A tryptophan sits on a helix of our target, a type II toxin-antitoxin system RelE/ParE family toxin from Acidobacteriota, with glutamates just before it and a histidine one turn beyond. Facing that helix is our binder, an antibody Fv.

The target sequence is: MHELPLTADDHSVHSRGADTELAEAREWYAHQREDLDLEFMQSIDDAFSRIVANPHQYPNVYRSLRRCVVHRFPFAIFYELAVDEVKVIAVFHSRRDPERWKSRG

The starting design is: VH: QVQLVQSGAEVKKPGASVKVSCKVSGYNFLFSSIHWVRQAPGKGLEWMGGFYSGFGEAIYAQKFQGRVTMTEDTSTDTAYMELSSLRSEDTAVYYCATPNNPRISDFAFAPWGQGTLVTVSS VL: QSVVTQPPSVSAAPGQKVTISCSGSSSNIGRYSVSWYQQLPGTAPKLLIYDNNKRPSGIPDRFSGSKSGTSATLGITGLQTGDEADYYCGTYDRSLKIGVFGGGTKLTVL

Modelled complex:
Amino acid sequence: MHELPLTADDHSVHSRGADTELAEAREWYAHQREDLDLEFMQSIDDAFSRIVANPHQYPNVYRSLRRCVVHRFPFAIFYELAVDEVKVIAVFHSRRDPERWKSRG
Amino acid sequence: QVQLVQSGAEVKKPGASVKVSCKVSGYNFLFSSIHWVRQAPGKGLEWMGGFYSGFGEAIYAQKFQGRVTMTEDTSTDTAYMELSSLRSEDTAVYYCATPNNPRISDFAFAPWGQGTLVTVSS
Amino acid sequence: QSVVTQPPSVSAAPGQKVTISCSGSSSNIGRYSVSWYQQLPGTAPKLLIYDNNKRPSGIPDRFSGSKSGTSATLGITGLQTGDEADYYCGTYDRSLKIGVFGGGTKLTVL
């Protein structure tokens, strides 16, 4: 069981908004099919790993925010780069209103 | 501190509907799921369902499927639970609740609303 | 009946220790975190324990939680008359795909 997002390390921090969105999505997928919540979190962990490995690989999509698409699930991770860390700002369903994450940037 | 404030007690006749509100307030509140749990007099807690704000959809316990509707109004930060075709066994206190910790909450609720007594009698 | 079970009542004297069990299966407690709630008469449930053994801010450390296999336990030490309440465990069940609560345990402090 994880206290912080599954792939957090010394070089990344997550906003309370992003943590809340991850928790809600995990609950949602648990209702849909046995073990789908675990598959979702694995895809999230893989996406975090790609961000940490090369934080500049994804272009800015709004001001300082960058977007990484989560494989298999209709989600994207929105993050920004600080001096020595990745700050995850939001984890949003790709087809929901983009204004919900732009107000955080 | 997040607070959940529910609408007042209701008295209904069999066959009617009731709509209970749950207003969410608090410093730094963030969108999350809002769950509804009821408790008949002298009985235990019964999960009815939850509305998942990030998906704009609800999940209902099978027992209530077809009689319950859970919605939210994001402009007023208010969640609603409507239960139709009321019966005497629907007499209960209805609570709204939200997940405890945005980091690791998995089915743990804090805070809870104060509860709304719905009495169904002829 | 709930798919997770609790004894209907327990009792102990002030100052003593009591434990309350919550028994389930591999589809619920064996797989998912357990939470515990205290419900004083006429009040909403209050979260005592989350994630099996963690206490929210403001809950004294005389309340403890643990999980082993498909069972969970709430421990209360230094029992006080104000602890007299109903206690519920809660978790998720993957087969039913819903949240579940135990049937509740009435604690009497004699």

Numbering is sequential along each chain, not by an antibody scheme. Nothing here is measured: structures and binding effects alike are computational predictions. Each trial alters the best design so far, the parent sequence.

## Trial 1: heavy 55 and light 51

What does swapping F to L at heavy position 55, with D to E at light position 51, do to predicted affinity? It lowers it sharply.

In CDR-H2, heavy F55 nestles among target A25, W28, Y29, F75 and H93, while light D51 in CDR-L2 has no lasting contact. The variant cannot be placed reliably. Leucine may underfill that aromatic pocket, though the swaps are not separated. We keep neither.

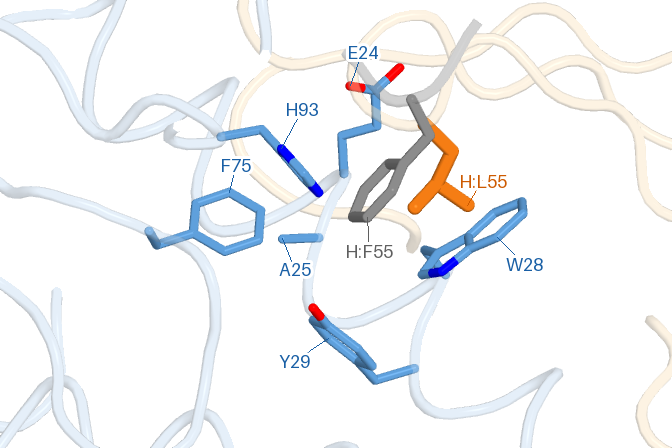
F to L at heavy position 55 is overlaid on the parent pose near target W28, F75 and H93, with the old side chain gray, the new orange and target residues blue. The close-ups each come from a single predicted structure, whose polar contacts are dashed; the description keeps to bonds found in a majority of the models.

## Trial 2: heavy 55 and 102

With F to K at heavy position 55 and P to Y at heavy position 102, would the modelled complex be more or less stable? Far less stable.

Heavy P102, in CDR-H3, rests against target D19 and T20. Tyrosine there could reshape the loop, and lysine brings a charge to the pocket that heavy F55 fills. Either might explain why no dependable pose emerges. Both are dropped.

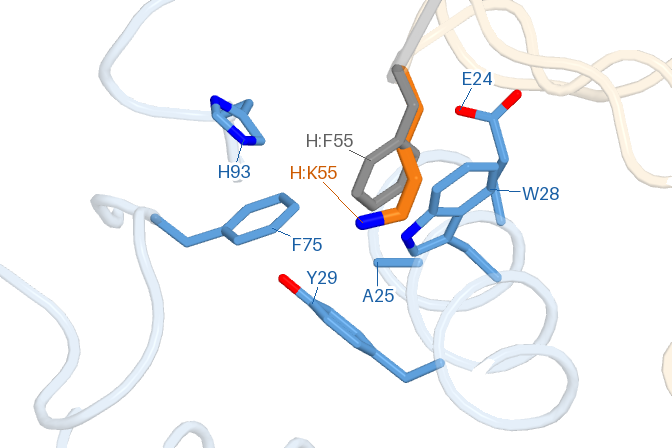
F to K at heavy position 55 is overlaid on the parent pose among target W28, Y29, F75 and H93.

## Trial 3: heavy 104

Would you judge that I to Y at heavy position 104 makes a better or a worse binder? Neither; the prediction stays comparable.

This CDR-H3 isoleucine grazes target M1, and tyrosine only brushes target T7 and R26. Heavy D106 gains a salt bridge to target R26, while heavy L30 leaves target G17. The position seems peripheral, and the parent sequence stands.

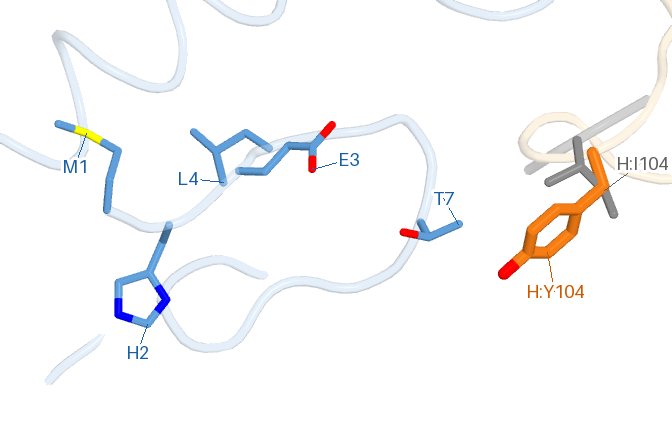
I to Y at heavy position 104 appears beside target M1, L4 and T7.

## Trial 4: heavy 59 and light 94

What happens with I to D at heavy position 59 and R to F at light position 94? Predicted binding deteriorates greatly.

Heavy I59, in CDR-H2, lies against target W28 and H31; light R94, in CDR-L3, forms a salt bridge with target E34. One swap puts charge into a nonpolar contact, and the other removes a complementary charge. The variant has no trustworthy placement, and either could be responsible. We discard both.

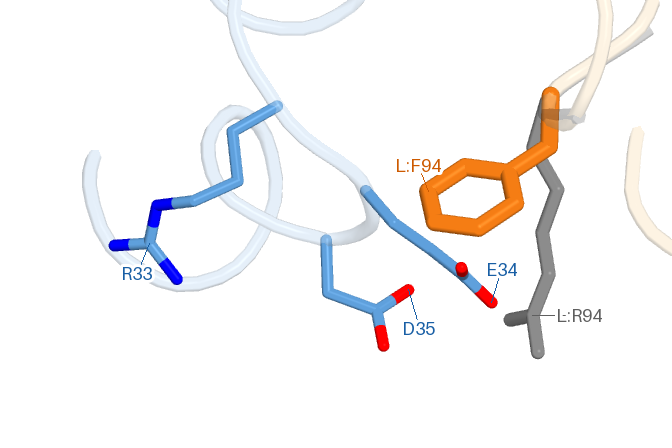
R to F at light position 94 is overlaid on the parent pose beside target R33, E34 and D35.

## Trial 5: heavy 52

Is Y to K at heavy position 52 harmful or helpful to the modelled complex? Very harmful.

This CDR-H2 tyrosine lies along target E24, E27, W28 and H31, hydrogen bonding to the histidine. With lysine, the pose becomes uncertain. Nearby glutamates might seem to invite a positive charge, but the ring's broad surface probably matters more. Tyrosine stays.

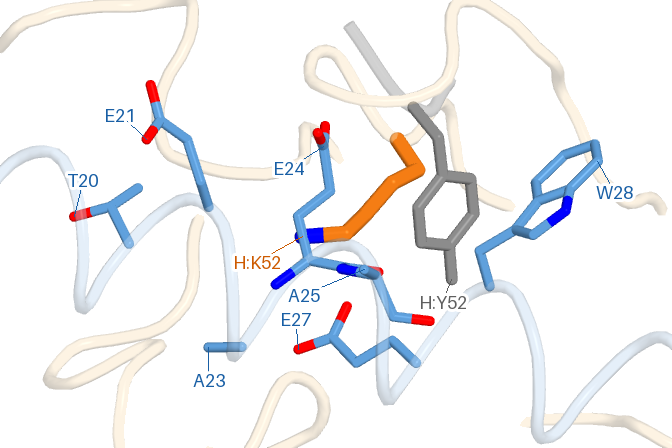
Y to K at heavy position 52 is overlaid on the parent pose near target E24, E27 and W28.

## Trial 6: heavy 99 and light 33

Do P to V at heavy position 99 and S to P at light position 33 leave predicted binding better or worse than the parent sequence? Worse.

Heavy 99, in CDR-H3, skims target E27 either way, while light 33, in CDR-L1, makes fuller contact with target M1. However, heavy S33 loses its backbone hydrogen bond to target E24, and heavy L30 loses target G17. Removing one proline and adding another may shift the loops. Neither swap is kept.

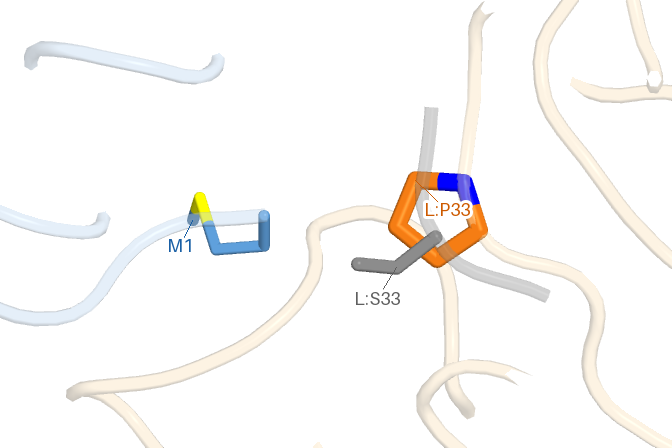
S to P at light position 33 appears with target M1.

## Trial 7: light 97

Tell me, what does K to G at light position 97 do to computed affinity? It lowers it steeply.

In CDR-L3, light K97 leans on target H31 and hydrogen bonds to it through the backbone. Glycine yields no convincing pose, plausibly because it removes the side chain and loosens the loop. We retain the parent sequence.

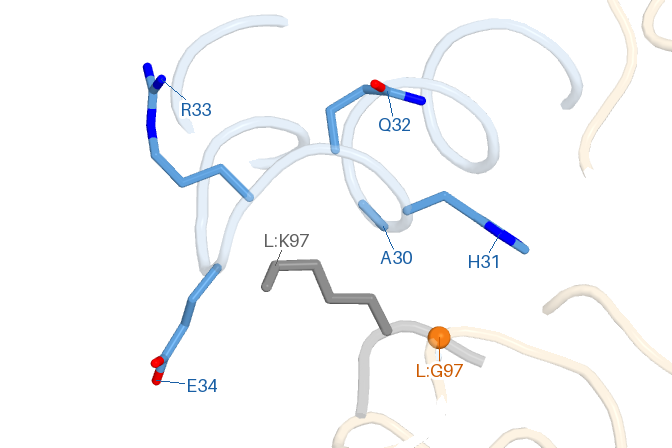
K to G at light position 97 appears near target H31, R33 and E34.

## Trial 8: heavy 54

If G to S at heavy position 54 goes in, is the modelled complex more or less stable? About equally stable.

This CDR-H2 position keeps its backbone hydrogen bond to target E24, and serine adds another through its side chain. That bond may only repay the cost of taking polar groups out of water. Serine is not adopted.

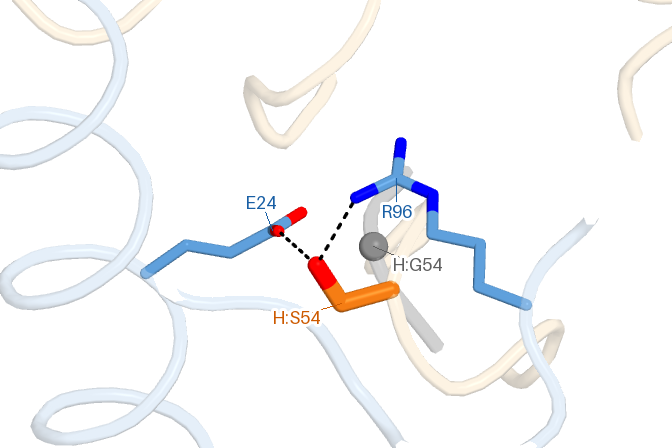
G to S at heavy position 54 appears with target E24 and R96.

## Trial 9: heavy 54

Can you assess whether G to D at heavy position 54 makes a better or a worse binder? A much worse one, by prediction.

Where glycine's backbone bonds to target E24, aspartate would set one negative charge beside another. Repulsion is a reasonable inference, although there is no reliable pose to inspect. The swap is dropped.

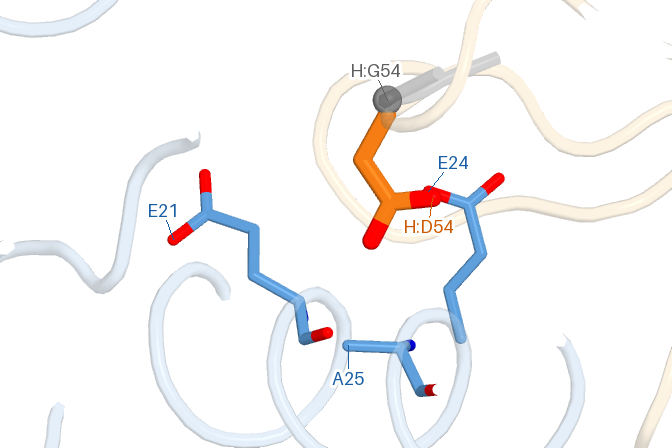
G to D at heavy position 54 is overlaid on the parent pose near target E21, E24 and A25.

## Trial 10: heavy 53 and 54

What happens when the binder carries S to A at heavy position 53 and G to K at heavy position 54? Binding is expected to deteriorate badly.

Both original CDR-H2 residues hold target E24 through backbone hydrogen bonds, and the variant finds no clear placement. Lysine may be too long for this turn despite its complementary charge, but alanine could contribute too. We keep neither.

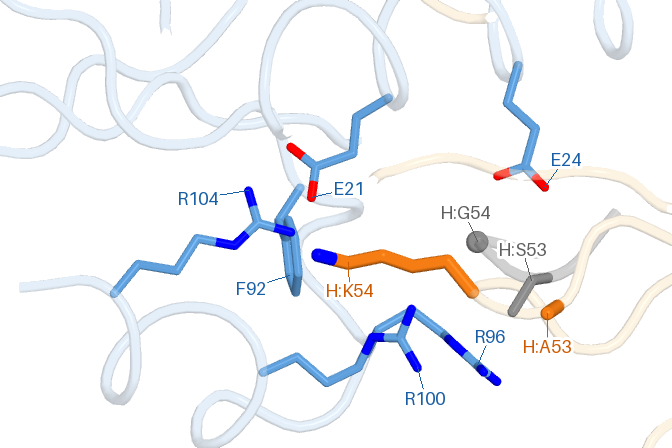
S to A at heavy position 53 and G to K at heavy position 54 are overlaid on the parent pose near target E21, E24, R96 and R100.

## Trial 11: light 97

Is K to L at light position 97 harmful or helpful? Helpful, the prediction says.

Leucine preserves the backbone bond and packing with target H31 and also reaches target R33. In CDR-L1, light R31 gains a salt bridge to target D37 and contact with target L38, and light Y32 hydrogen bonds to that same aspartate. Heavy L30 loses target G17, and heavy S33 its backbone bond to target E24. Light 97 apparently needs hydrocarbon bulk more than charge. Leucine enters the parent sequence.

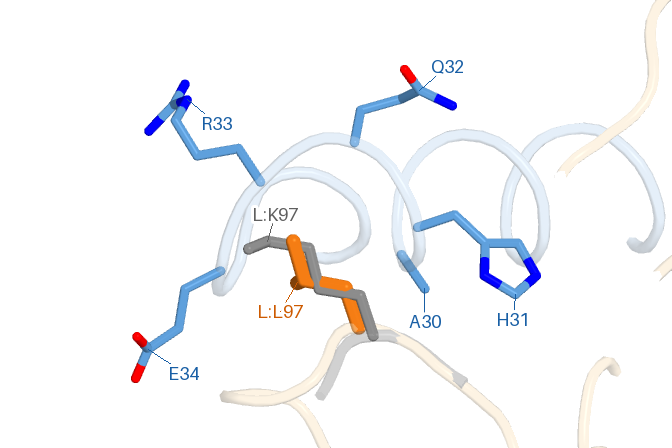
K to L at light position 97 appears beside target H31 and R33.

## Trial 12: light 98

Does I to V at light position 98 leave binding better or worse than the parent sequence? Neither; predicted binding looks about equal.

Either CDR-L3 side chain merely grazes target H31, so trimming it probably costs little. Heavy F31 picks up target E21 and F92, and heavy R103 target L4, without evident benefit. Isoleucine stays.

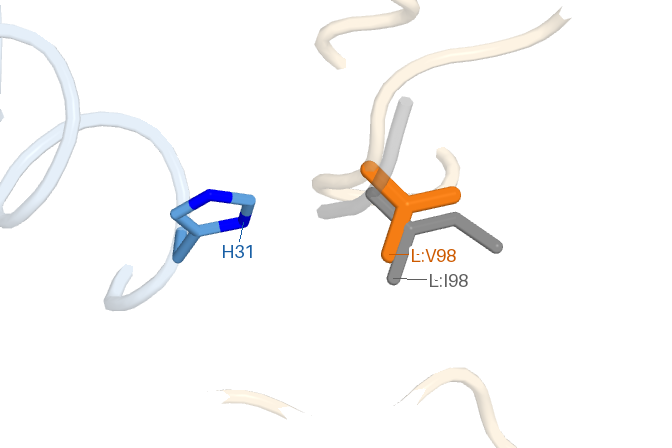
I to V at light position 98 appears with target H31.

## Trial 13: heavy 55

What does F to K at heavy position 55, on its own, do to predicted affinity? It lowers it drastically.

The ring's contacts with target A25, W28, Y29, F75 and H93 give way to an unresolved pose. This isolates a swap from trial 2 and suggests that the pocket needs a large nonpolar occupant. Phenylalanine remains.

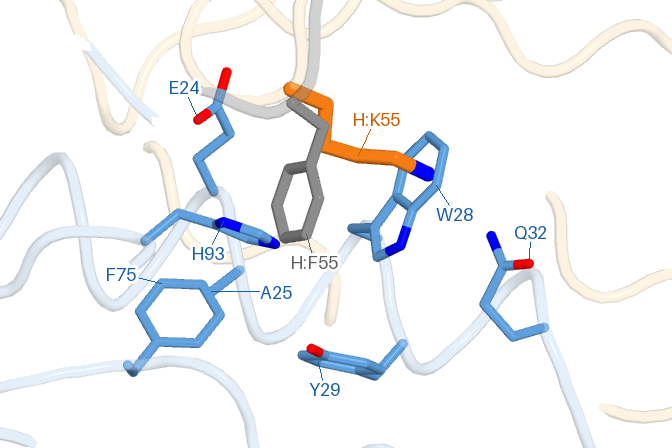
F to K at heavy position 55 is overlaid on the parent pose among target A25, W28, F75 and H93.

## Trial 14: heavy 53

Would S to G at heavy position 53 make the modelled complex more or less stable? It is about as stable as before.

The backbone bond to target E24 survives, while one to target R96, present in the current parent sequence, goes. Heavy S105 leaves target E27, but heavy F31 gains target E21 and F92, and heavy S32 a backbone bond to target E24. Serine's side chain seems dispensable, yet the swap earns no place.

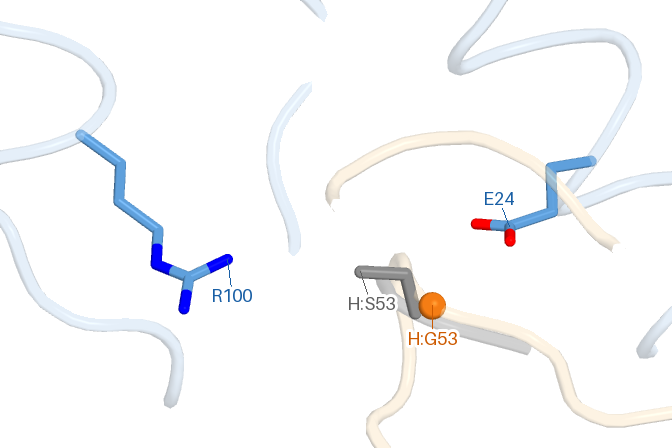
S to G at heavy position 53 appears with target E24 and R100.

## Trial 15: heavy 52 and 54

Would you say Y to F at heavy position 52, with G to N at heavy position 54, makes a better or a worse binder? A better one, as computed.

Phenylalanine gives up the hydrogen bond to target H31 but keeps the ring contacts. Asparagine retains the backbone bond to target E24, and its side chain touches and hydrogen bonds to target E24 and R96, replacing a backbone bond to the latter. Heavy S105 loses target E27. A neutral amide can both donate and accept, which may suit these oppositely charged neighbours. Neither swap earns sole credit, and both carry forward.

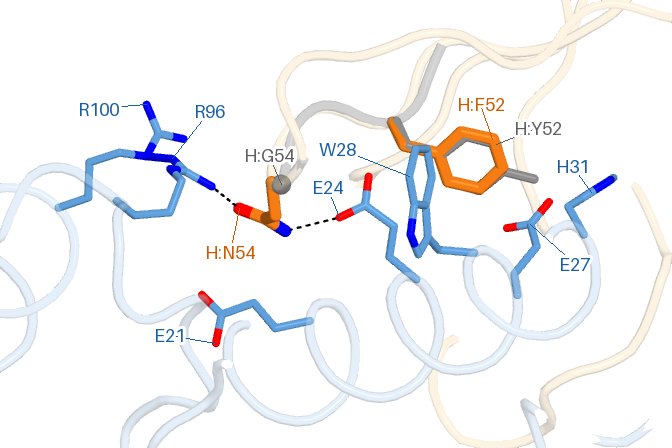
Y to F at heavy position 52 and G to N at heavy position 54 appear among target E24, W28, H31 and R96.

## Trial 16: heavy 30 and light 99

What happens with L to I at heavy position 30 and G to N at light position 99? Predicted binding improves.

Heavy 30, in CDR-H1, keeps target R16 and trades target G17 for T20. Light 99, in CDR-L3, still only brushes target H31. In CDR-H3, heavy S105 gains a backbone bond to target R26, and heavy F107 settles against target E27 and A30. Heavy H35 loses a hydrogen bond to target E27, and light R31 its bridge to target D37. The local contacts explain little, so the benefit may be indirect. Both swaps are kept.

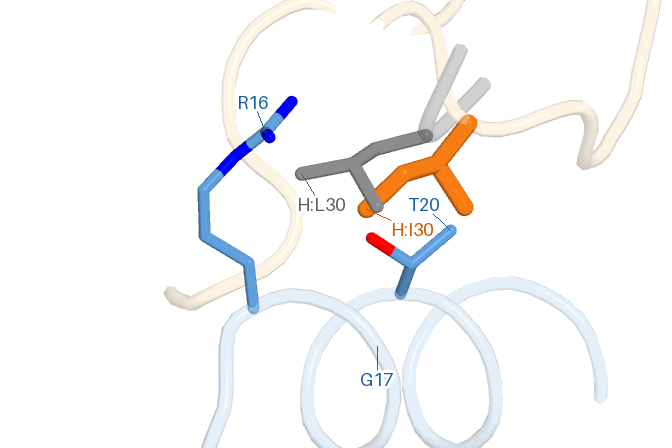
L to I at heavy position 30 appears beside target R16, G17 and T20.

## What this target wants

The best design overall is: VH: QVQLVQSGAEVKKPGASVKVSCKVSGYNFIFSSIHWVRQAPGKGLEWMGGFFSNFGEAIYAQKFQGRVTMTEDTSTDTAYMELSSLRSEDTAVYYCATPNNPRISDFAFAPWGQGTLVTVSS VL: QSVVTQPPSVSAAPGQKVTISCSGSSSNIGRYSVSWYQQLPGTAPKLLIYDNNKRPSGIPDRFSGSKSGTSATLGITGLQTGDEADYYCGTYDRSLLINVFGGGTKLTVL

It carries heavy I30, F52 and N54 with light L97 and N99. It is predicted to bind far better than the start, with moderate confidence in the modelled interface.

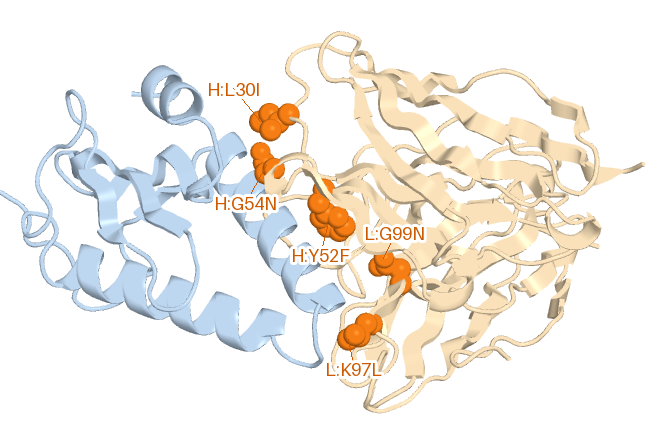
The whole final complex shows the target pale blue, the binder pale orange and side chains that differ from the start as orange spheres.

The predictions favor aromatic rings around target W28: phenylalanine at heavy 55, and phenylalanine or tyrosine at heavy 52. Beside target E24, they favor backbone hydrogen bonds, with a small residue at heavy 53 and a compact, uncharged one such as asparagine at heavy 54. Against target H31 and R33, they favor leucine's nonpolar bulk at light 97. Keeping heavy 59 nonpolar and light 94 positive also looks prudent, although those two are only tested together.

They disfavor lysine in place of either ring, aspartate and possibly lysine at heavy 54, and glycine at light 97. An added contact alone is no guarantee of better predicted binding.